# Side-chain substitutions in a minibinder designed against Thoeris ThsB

The target is a ThsB TIR-like domain-containing protein from Bacillota, associated with the Thoeris antiphage defense system. The sequence used here may represent just one domain.

Target sequence: MSKQYHIFISHAWKYDAAYTTLVKWINDSGLNWSNYSVPYHDPIDAKNTKKLKEALTRQINPSSVVIIISGMYAVYSDWIDYEIDEAVRLNKKIIGVKPWGQERVPKKIQDNATKMVGWNSSSVVSAVKELG

The site lay across several target loops and the neighboring helices, and the binder was a 94-residue miniprotein built from strands and helices.

Starting binder sequence: EKIKISDYMFFYLDEDGEPVVFINDPRIFPITLNFDEENLTVEEFRRKVEKFFSNPEFKEQISQYSDEEIEKIKEKLIEDFREFLPEYLKKKNQ

Modelled complex:
Amino acid sequence: MSKQYHIFISHAWKYDAAYTTLVKWINDSGLNWSNYSVPYHDPIDAKNTKKLKEALTRQINPSSVVIIISGMYAVYSDWIDYEIDEAVRLNKKIIGVKPWGQERVPKKIQDNATKMVGWNSSSVVSAVKELG
Amino acid sequence: EKIKISDYMFFYLDEDGEPVVFINDPRIFPITLNFDEENLTVEEFRRKVEKFFSNPEFKEQISQYSDEEIEKIKEKLIEDFREFLPEYLKKKNQ
Repeated sequence: MSKQYHIFISHAWKYDAAYTTLVKWINDSGLNWSNYSVPYHDPIDAKNTKKLKEALTRQINPSSVVIIISGMYAVYSDWIDYEIDEAVRLNKKIIGVKPWGQERVPKKIQDNATKMVGWNSSSVVSAVKELG
Repeated sequence: EKIKISDYMFFYLDEDGEPVVFINDPRIFPITLNFDEENLTVEEFRRKVEKFFSNPEFKEQISQYSDEEIEKIKEKLIEDFREFLPEYLKKKNQ
């Protein structure tokens, strides 16, 4: 039976190279997957915070695994806090992905990630297979 | 407090109050550079950037870029940080 993975990837930047790379790695892995990530919206448009939160919850709910890039949390904690809190509330597995060189993982990610992996394709794909 | 240095580079203080620069440049993947208050300088930033570009594992992930392209990327990162740092230090001293 071919398993389909339902993956939410946190991203908040218009030019989010980390997000684009994660999508490419999962595509290249040959996994059968659906991308439940919320399409990029300009952070300034986040003045419609209620609508963004509703969209995030709507996309996290059908997902089985949530991917958070640890460096993104430190920069955009207000939104990523909501994503982590919703993933925990909805009993979703959380994969924390460390950028190159990160020595100190933020406490919220450390406390709530099911698994932390480094920035490489095999580690990310393996974690998705394990937890998804 | 989080400060945007450029479209691809951010500065913040971590949970212990130590400076961090986060780089999410589309060509070089996400990088975190950790500093102490004592070594938050352009010289140390350049040194850390050069160290990452010298790492064999990192070099393999960016091997599609020529030496000239890599040097331009490094120069832009350093220049953006050089422009940022005096403004940050001025604000910090207020």

In the starting model, binder P30 and T32 formed backbone hydrogen bonds with target W100, while the binder's helices set F52, E57, F58 and Q61 against that tryptophan. Aromatic residues on the binder's strands covered the target surface around M72 and V75, and binder D14 formed a salt bridge with target R104.

All structures and binding outcomes here are computed predictions, with no affinity measurements behind them. Each step made one substitution in the running best, initially the starting design, and was compared with it.

## Step 1: P to M at position 30

Changing P to M at position 30 left predicted binding about the same. Methionine kept this loop position's contacts with target A18, P99 and W119, along with the backbone hydrogen bond to target W100. It also reached target I69, but the extra reach brought no clear benefit, and proline stayed.

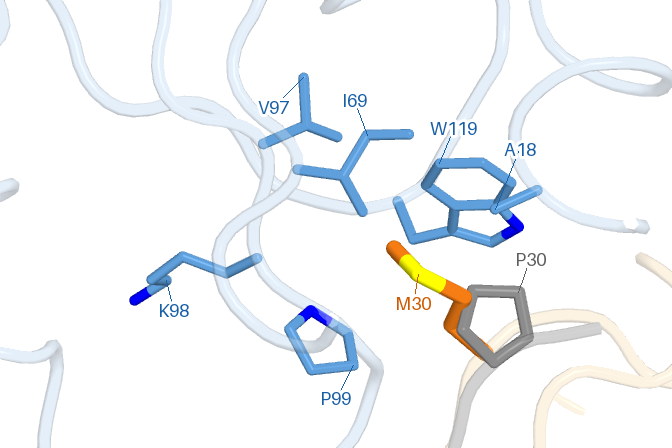
P to M at position 30, with the old side chain in gray, the new one in orange, and target residues including A18, I69, P99 and W119 in blue. Only one of the repeated predictions is pictured each time, with dashes for its possible hydrogen bonds; only those that persist from model to model count as bonds in the text.

## Step 2: P to G at position 26

The predicted effect of P to G at position 26 was neutral. Both residues only grazed target A17 from a binder loop, so removing the proline ring sacrificed little direct contact. The running best was unchanged.

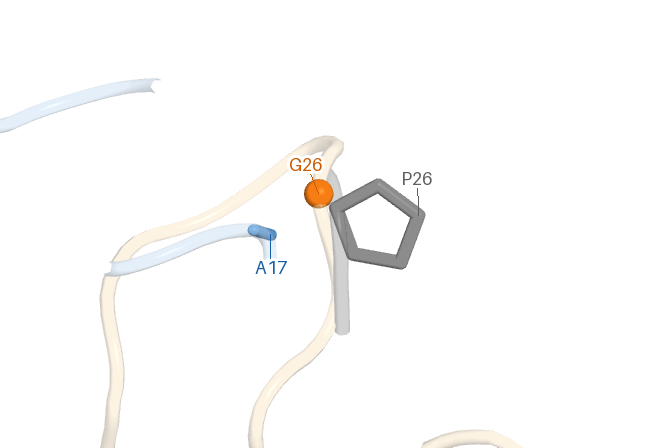
P to G at position 26, beside target A17.

## Step 3: F to S at position 10

With F to S at position 10, the design was predicted to bind about as well as before. Phenylalanine on the second strand had rested against target W13 and V75, which the small, polar serine scarcely reached. That aromatic contact appeared dispensable in this background, although serine was not carried forward.

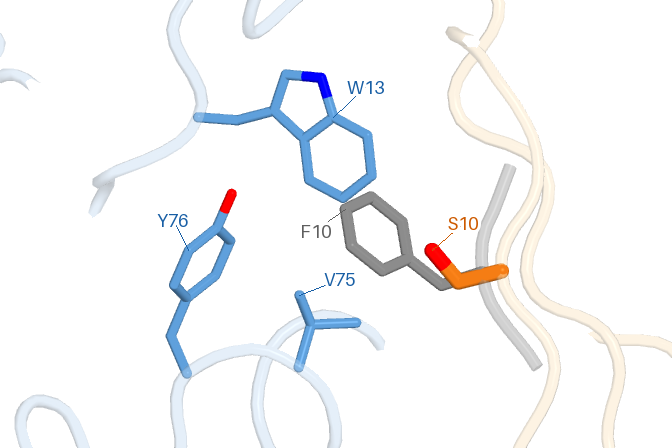
F to S at position 10, with target W13, V75 and Y76.

## Step 4: P to I at position 26

Substituting P to I at position 26 made no real difference to predicted binding. The branched side chain settled against target A17 and T20, where proline had only brushed A17. With glycine also neutral, this loop position seemed tolerant of both more and less bulk, and it remained proline.

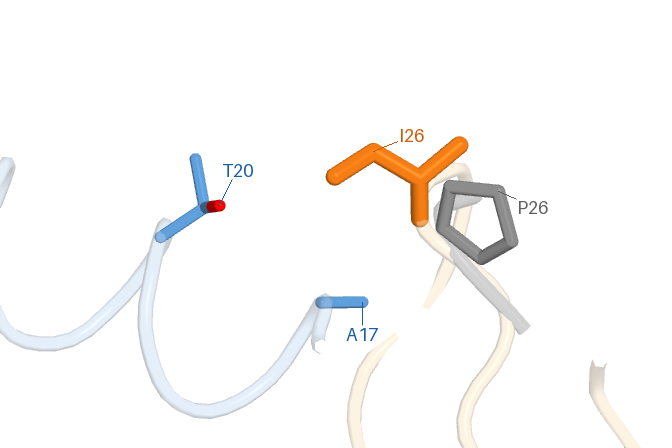
P to I at position 26, near target A17 and T20.

## Step 5: D to W at position 14

Predicted binding held steady after D to W at position 14. This second-strand residue exchanged its salt bridge with target R104 for packing along R104, V105 and P106. Its binder neighbor E15 lost contact with target P106 and a hydrogen bond to the target K107 backbone. The gains and losses may have canceled, and aspartate was retained.

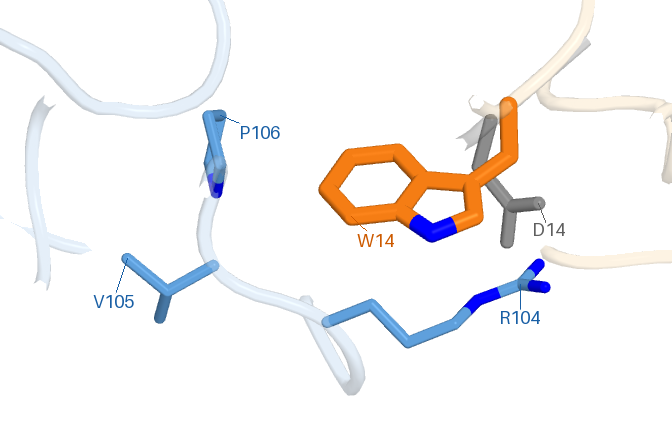
D to W at position 14, with target R104, V105 and P106.

## Step 6: F to R at position 29

The design with F to R at position 29 was predicted to bind neither better nor worse. Phenylalanine in this loop had touched target T21 and W119, whereas arginine kept only W119. Arginine can lie along an aromatic ring despite its charge, which may explain the tolerance. The substitution was not kept.

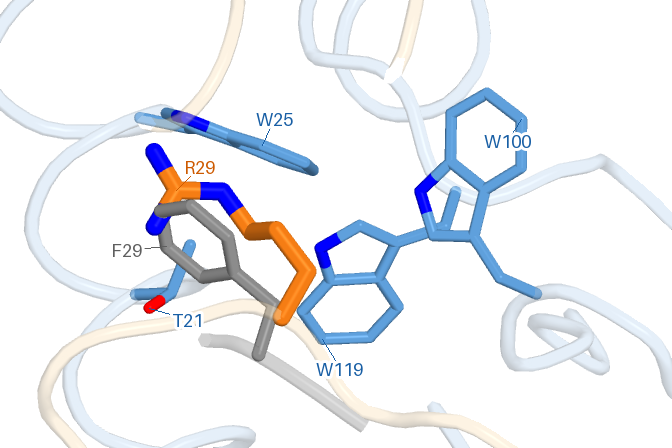
F to R at position 29, among target T21, W25, W100 and W119.

## Step 7: N to F at position 24

Changing N to F at position 24 had little predicted effect. The loop asparagine had hydrogen-bonded to target D16 and the backbone of target A18. Phenylalanine, whose ring cannot supply those bonds, leaned on target M72 instead, and binder K2 lost its hydrogen bond to target S77. Nonpolar contact may have made up for the polar losses, but the running best stayed as it was.

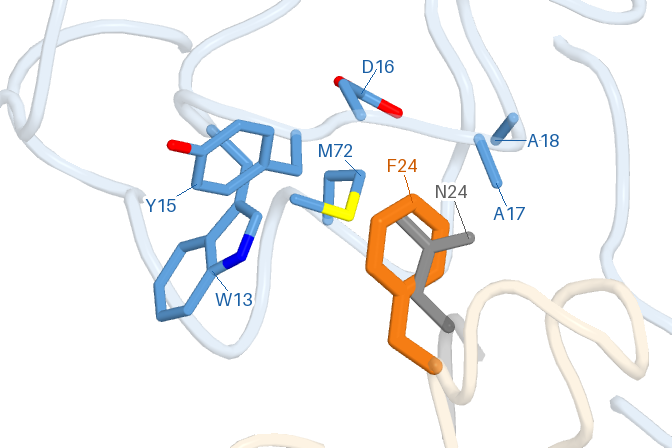
N to F at position 24, with target residues including D16, A18 and M72.

## Step 8: D to R at position 14

The charge reversal D to R at position 14 left predicted binding essentially unchanged. Arginine gave up the salt bridge to target R104 and lay against that residue, bringing like charges together, but it formed a new bridge with target E103. Adjacent acidic and basic target residues apparently offered a partner for either charge. Aspartate again stayed.

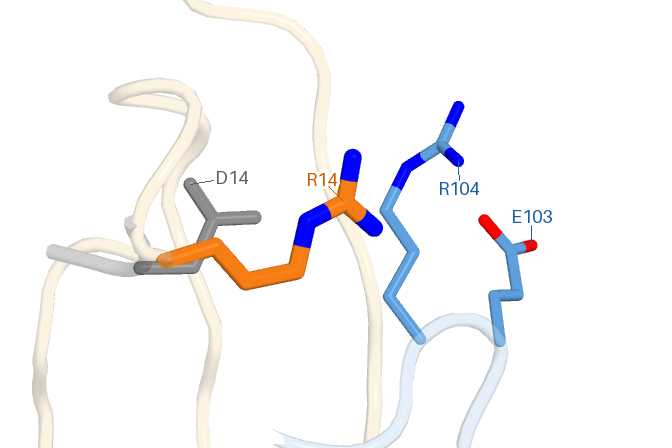
D to R at position 14, beside target E103 and R104.

## Step 9: N to L at position 24

After N to L at position 24, the design was predicted to bind much as the running best did. Leucine replaced the hydrogen bonds to target D16 and A18 with nonpolar contacts to target Y15 and M72. As with phenylalanine, this looked like an even trade, and it was not adopted.

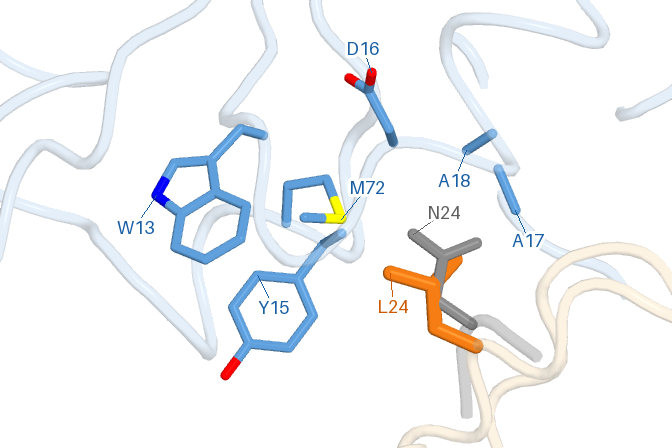
N to L at position 24, with target residues including Y15, D16, A18 and M72.

## Step 10: Q to F at position 61

Q to F at position 61 was neutral for predicted binding. Glutamine on the second helix had lain against target W100, while phenylalanine made only a glancing contact with target W119. Binder F58 also lost touch with W100. The contacts did not explain why these losses cost so little, and glutamine remained.

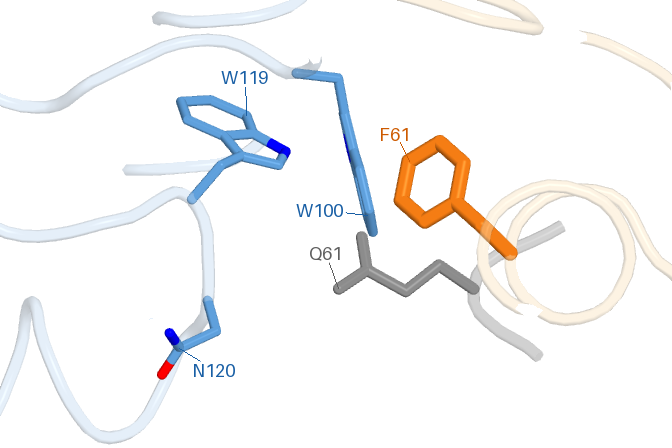
Q to F at position 61, near target W100, W119 and N120.

## Step 11: F to L at position 58

No clear change in predicted binding followed F to L at position 58. The smaller side chain on the second helix no longer reached target W100 consistently. Binder N55 came into contact with the tryptophan, perhaps compensating. The starting design was still the running best.

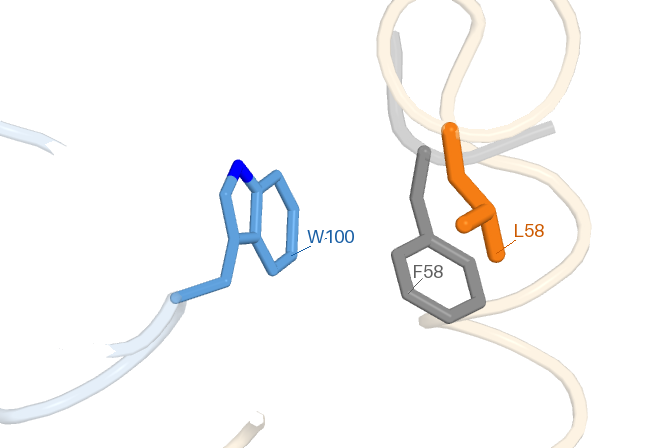
F to L at position 58, beside target W100.

## Step 12: F to P at position 29

With F to P at position 29, predicted binding was far stronger, and this variant became the running best. Proline gave up phenylalanine's contact with target T21, kept target W119 and added target W100. Farther along the chain, the binder's fourth strand became more closely engaged: T32 met target P99, N34 hydrogen-bonded to the backbone of target R104, and the F35 backbone also bonded to R104. Binder Y8 and F10 lost their contacts with target Y15 and V75, respectively.

Proline restricts backbone rotation, so a plausible reading is that it shaped the loop to lay the following strand along the target. That would fit the neutral result for arginine, which also touched target W119 but offered no such constraint.

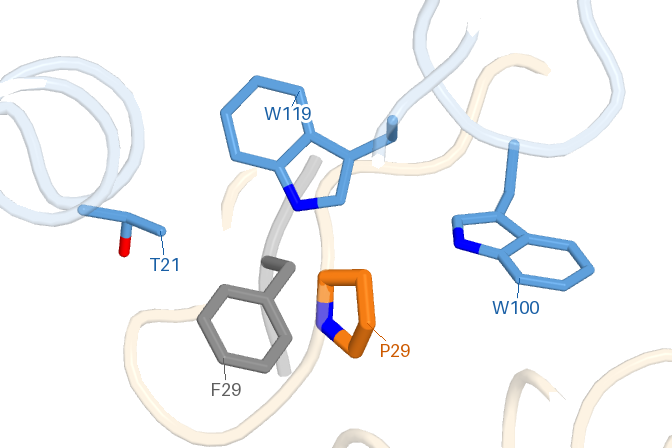
F to P at position 29, with target T21, W100 and W119.

## Step 13: K to Y at position 2

The design carrying K to Y at position 2 was predicted to bind more tightly, so tyrosine joined P29 in the running best. In this loop near the binder's N terminus, both lysine and tyrosine contacted target V75. An aromatic ring may suit that nonpolar neighbor better than a flexible, charged chain. The contacts alone did not establish this, since binder Y12 lost its packing with V75 and binder Q61 its packing with target W100.

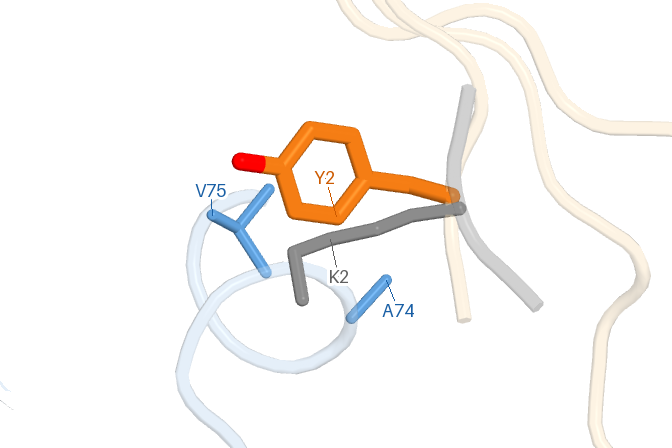
K to Y at position 2, near target A74 and V75.

## Step 14: F to K at position 52

The predicted effect of F to K at position 52 was strongly negative. From the first helix, phenylalanine had covered target W100 and G101, but lysine reached only G101. Binder T32 also lost target P99, and binder N34 lost its hydrogen bond to the target R104 backbone. Putting a charge in place of a nonpolar partner for W100 probably disturbed both the local packing and the nearby strand. The substitution was dropped.

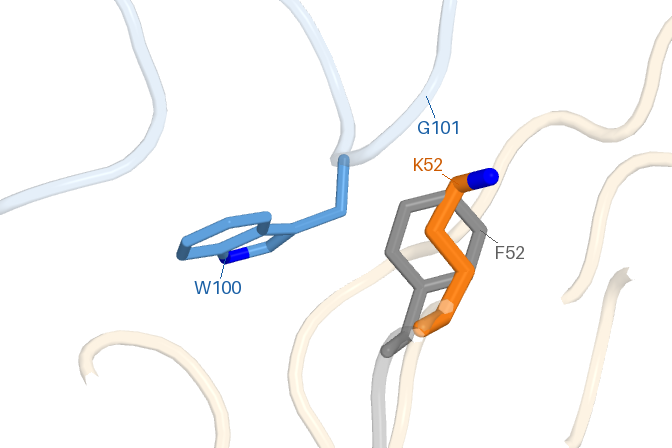
F to K at position 52, beside target W100 and G101.

## Step 15: Q to S at position 61

Predicted binding was weaker after Q to S at position 61. In the running best, glutamine now hydrogen-bonded to target W100 and the backbone of target W119. Serine, presumably too short to span the gap, made no lasting target contact, and binder N34 lost its bond to the target R104 backbone.

Phenylalanine had been tolerated here, but in an earlier background where glutamine was not making those hydrogen bonds. The value of this position may therefore have depended on the rest of the design. Glutamine was kept.

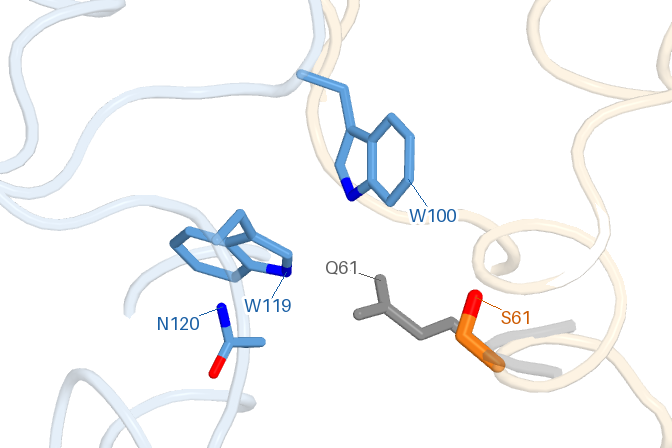
Q to S at position 61, with target W100, W119 and N120.

## Step 16: F to L at position 22

F to L at position 22 left the design predicted to bind about equally well. Phenylalanine on the third strand had spread across target W13, G71, M72 and P99, of which leucine retained only G71. New contacts from binder N24 to target M72 and from binder E15 to target K107 may have offset the loss. Leucine was not carried forward.

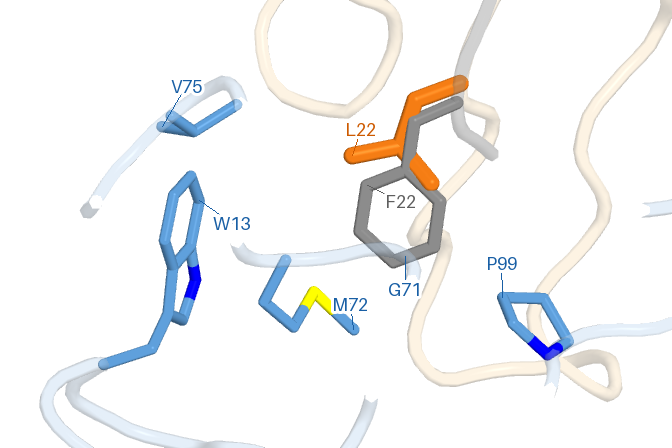
F to L at position 22, among target W13, G71, M72, V75 and P99.

## Step 17: E to W at position 57

With E to W at position 57, the design was predicted to bind far more weakly. The new ring on the second helix kept glutamate's contact with target W100 and added target N120. However, binder P29 lost W100, binder T32 lost target P99, and binder E18 lost target R104.

The bulky ring may have shifted the loop and strand from their fit around W100. Gains elsewhere, including a salt bridge from binder D16 to target R104, did not rescue the variant, and glutamate stayed.

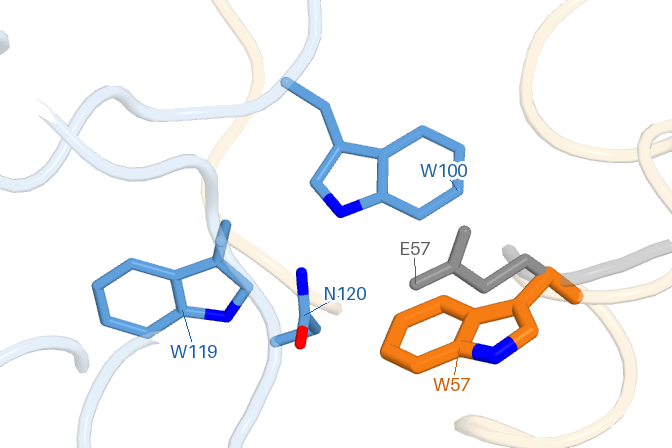
E to W at position 57, near target W100, W119 and N120.

## Step 18: F to V at position 52

Changing F to V at position 52 had a positive predicted effect and gave a new running best. Valine let go of target G101 but stayed against target W100, the reverse of what lysine had done. Binder I31 also reached W100, binder Y12 regained target V75, and binder D36 formed a salt bridge with target R104.

Together, the variants suggested that this position needed nonpolar contact with W100 more than it needed size. The compact valine may have let neighboring residues settle closer.

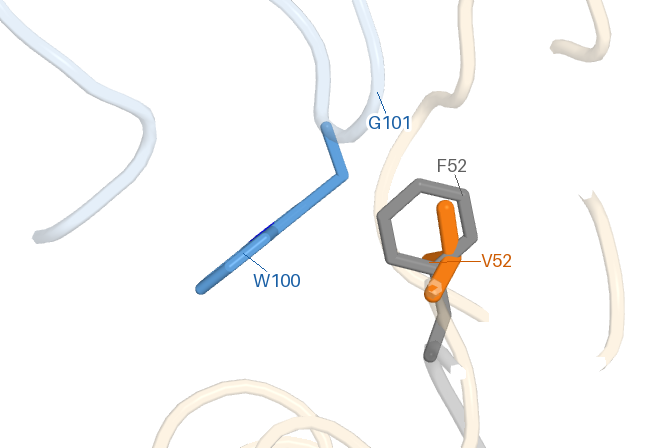
F to V at position 52, beside target W100 and G101.

## Step 19: E to G at position 1

Predicted binding was about the same after E to G at position 1. The terminal glutamate had only skimmed target K47 and A74, and glycine kept a faint contact with A74. There seemed to be little to lose here, and the running best kept glutamate.

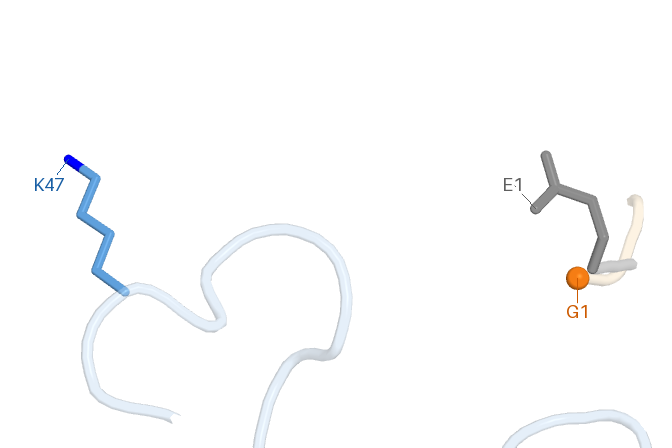
E to G at position 1, near target K47.

## The overall best design

The best design combined K to Y at position 2, F to P at position 29 and F to V at position 52. It was predicted to bind far better than the start, and its interface was modelled with confidence.

Final binder sequence: EYIKISDYMFFYLDEDGEPVVFINDPRIPPITLNFDEENLTVEEFRRKVEKVFSNPEFKEQISQYSDEEIEKIKEKLIEDFREFLPEYLKKKNQ

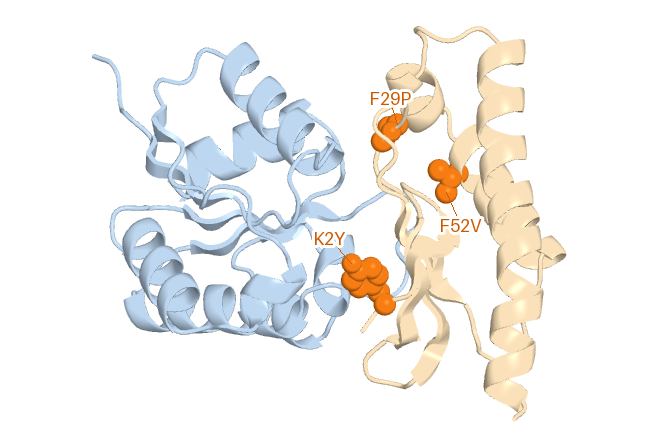
The whole final complex, with the target in pale blue, the binder in pale orange and the side chains that differ from the start as orange spheres.

## What this target wants from a binder

The predictions favored a binder that followed the target loop from P99 to R104 and surrounded W100. In the final model, binder P30, T32, N34 and F35 supplied hydrogen bonds along that loop, with proline preferred at position 29 just ahead of them. Around the tryptophan, the favored binder residues were a compact nonpolar valine at 52, glutamate over tryptophan at 57, and a glutamine long enough to hydrogen-bond at 61.

Farther out, tyrosine was preferred to lysine at binder position 2, against target V75. Binder D14 and D36 paired with target R104, and binder K48 with target E103, although position 14 had also accepted aromatic and basic side chains. Binder positions 1, 10, 22, 24, 26, 30 and 58 tolerated the substitutions tried, each in the background where it was tested.

The predictions argued against lysine at binder position 52, a bulky ring at 57 and a short side chain at 61. They gave little reward for added side-chain contact alone, and were most favorable when the binder's loop, strand and helices fitted together around target W100.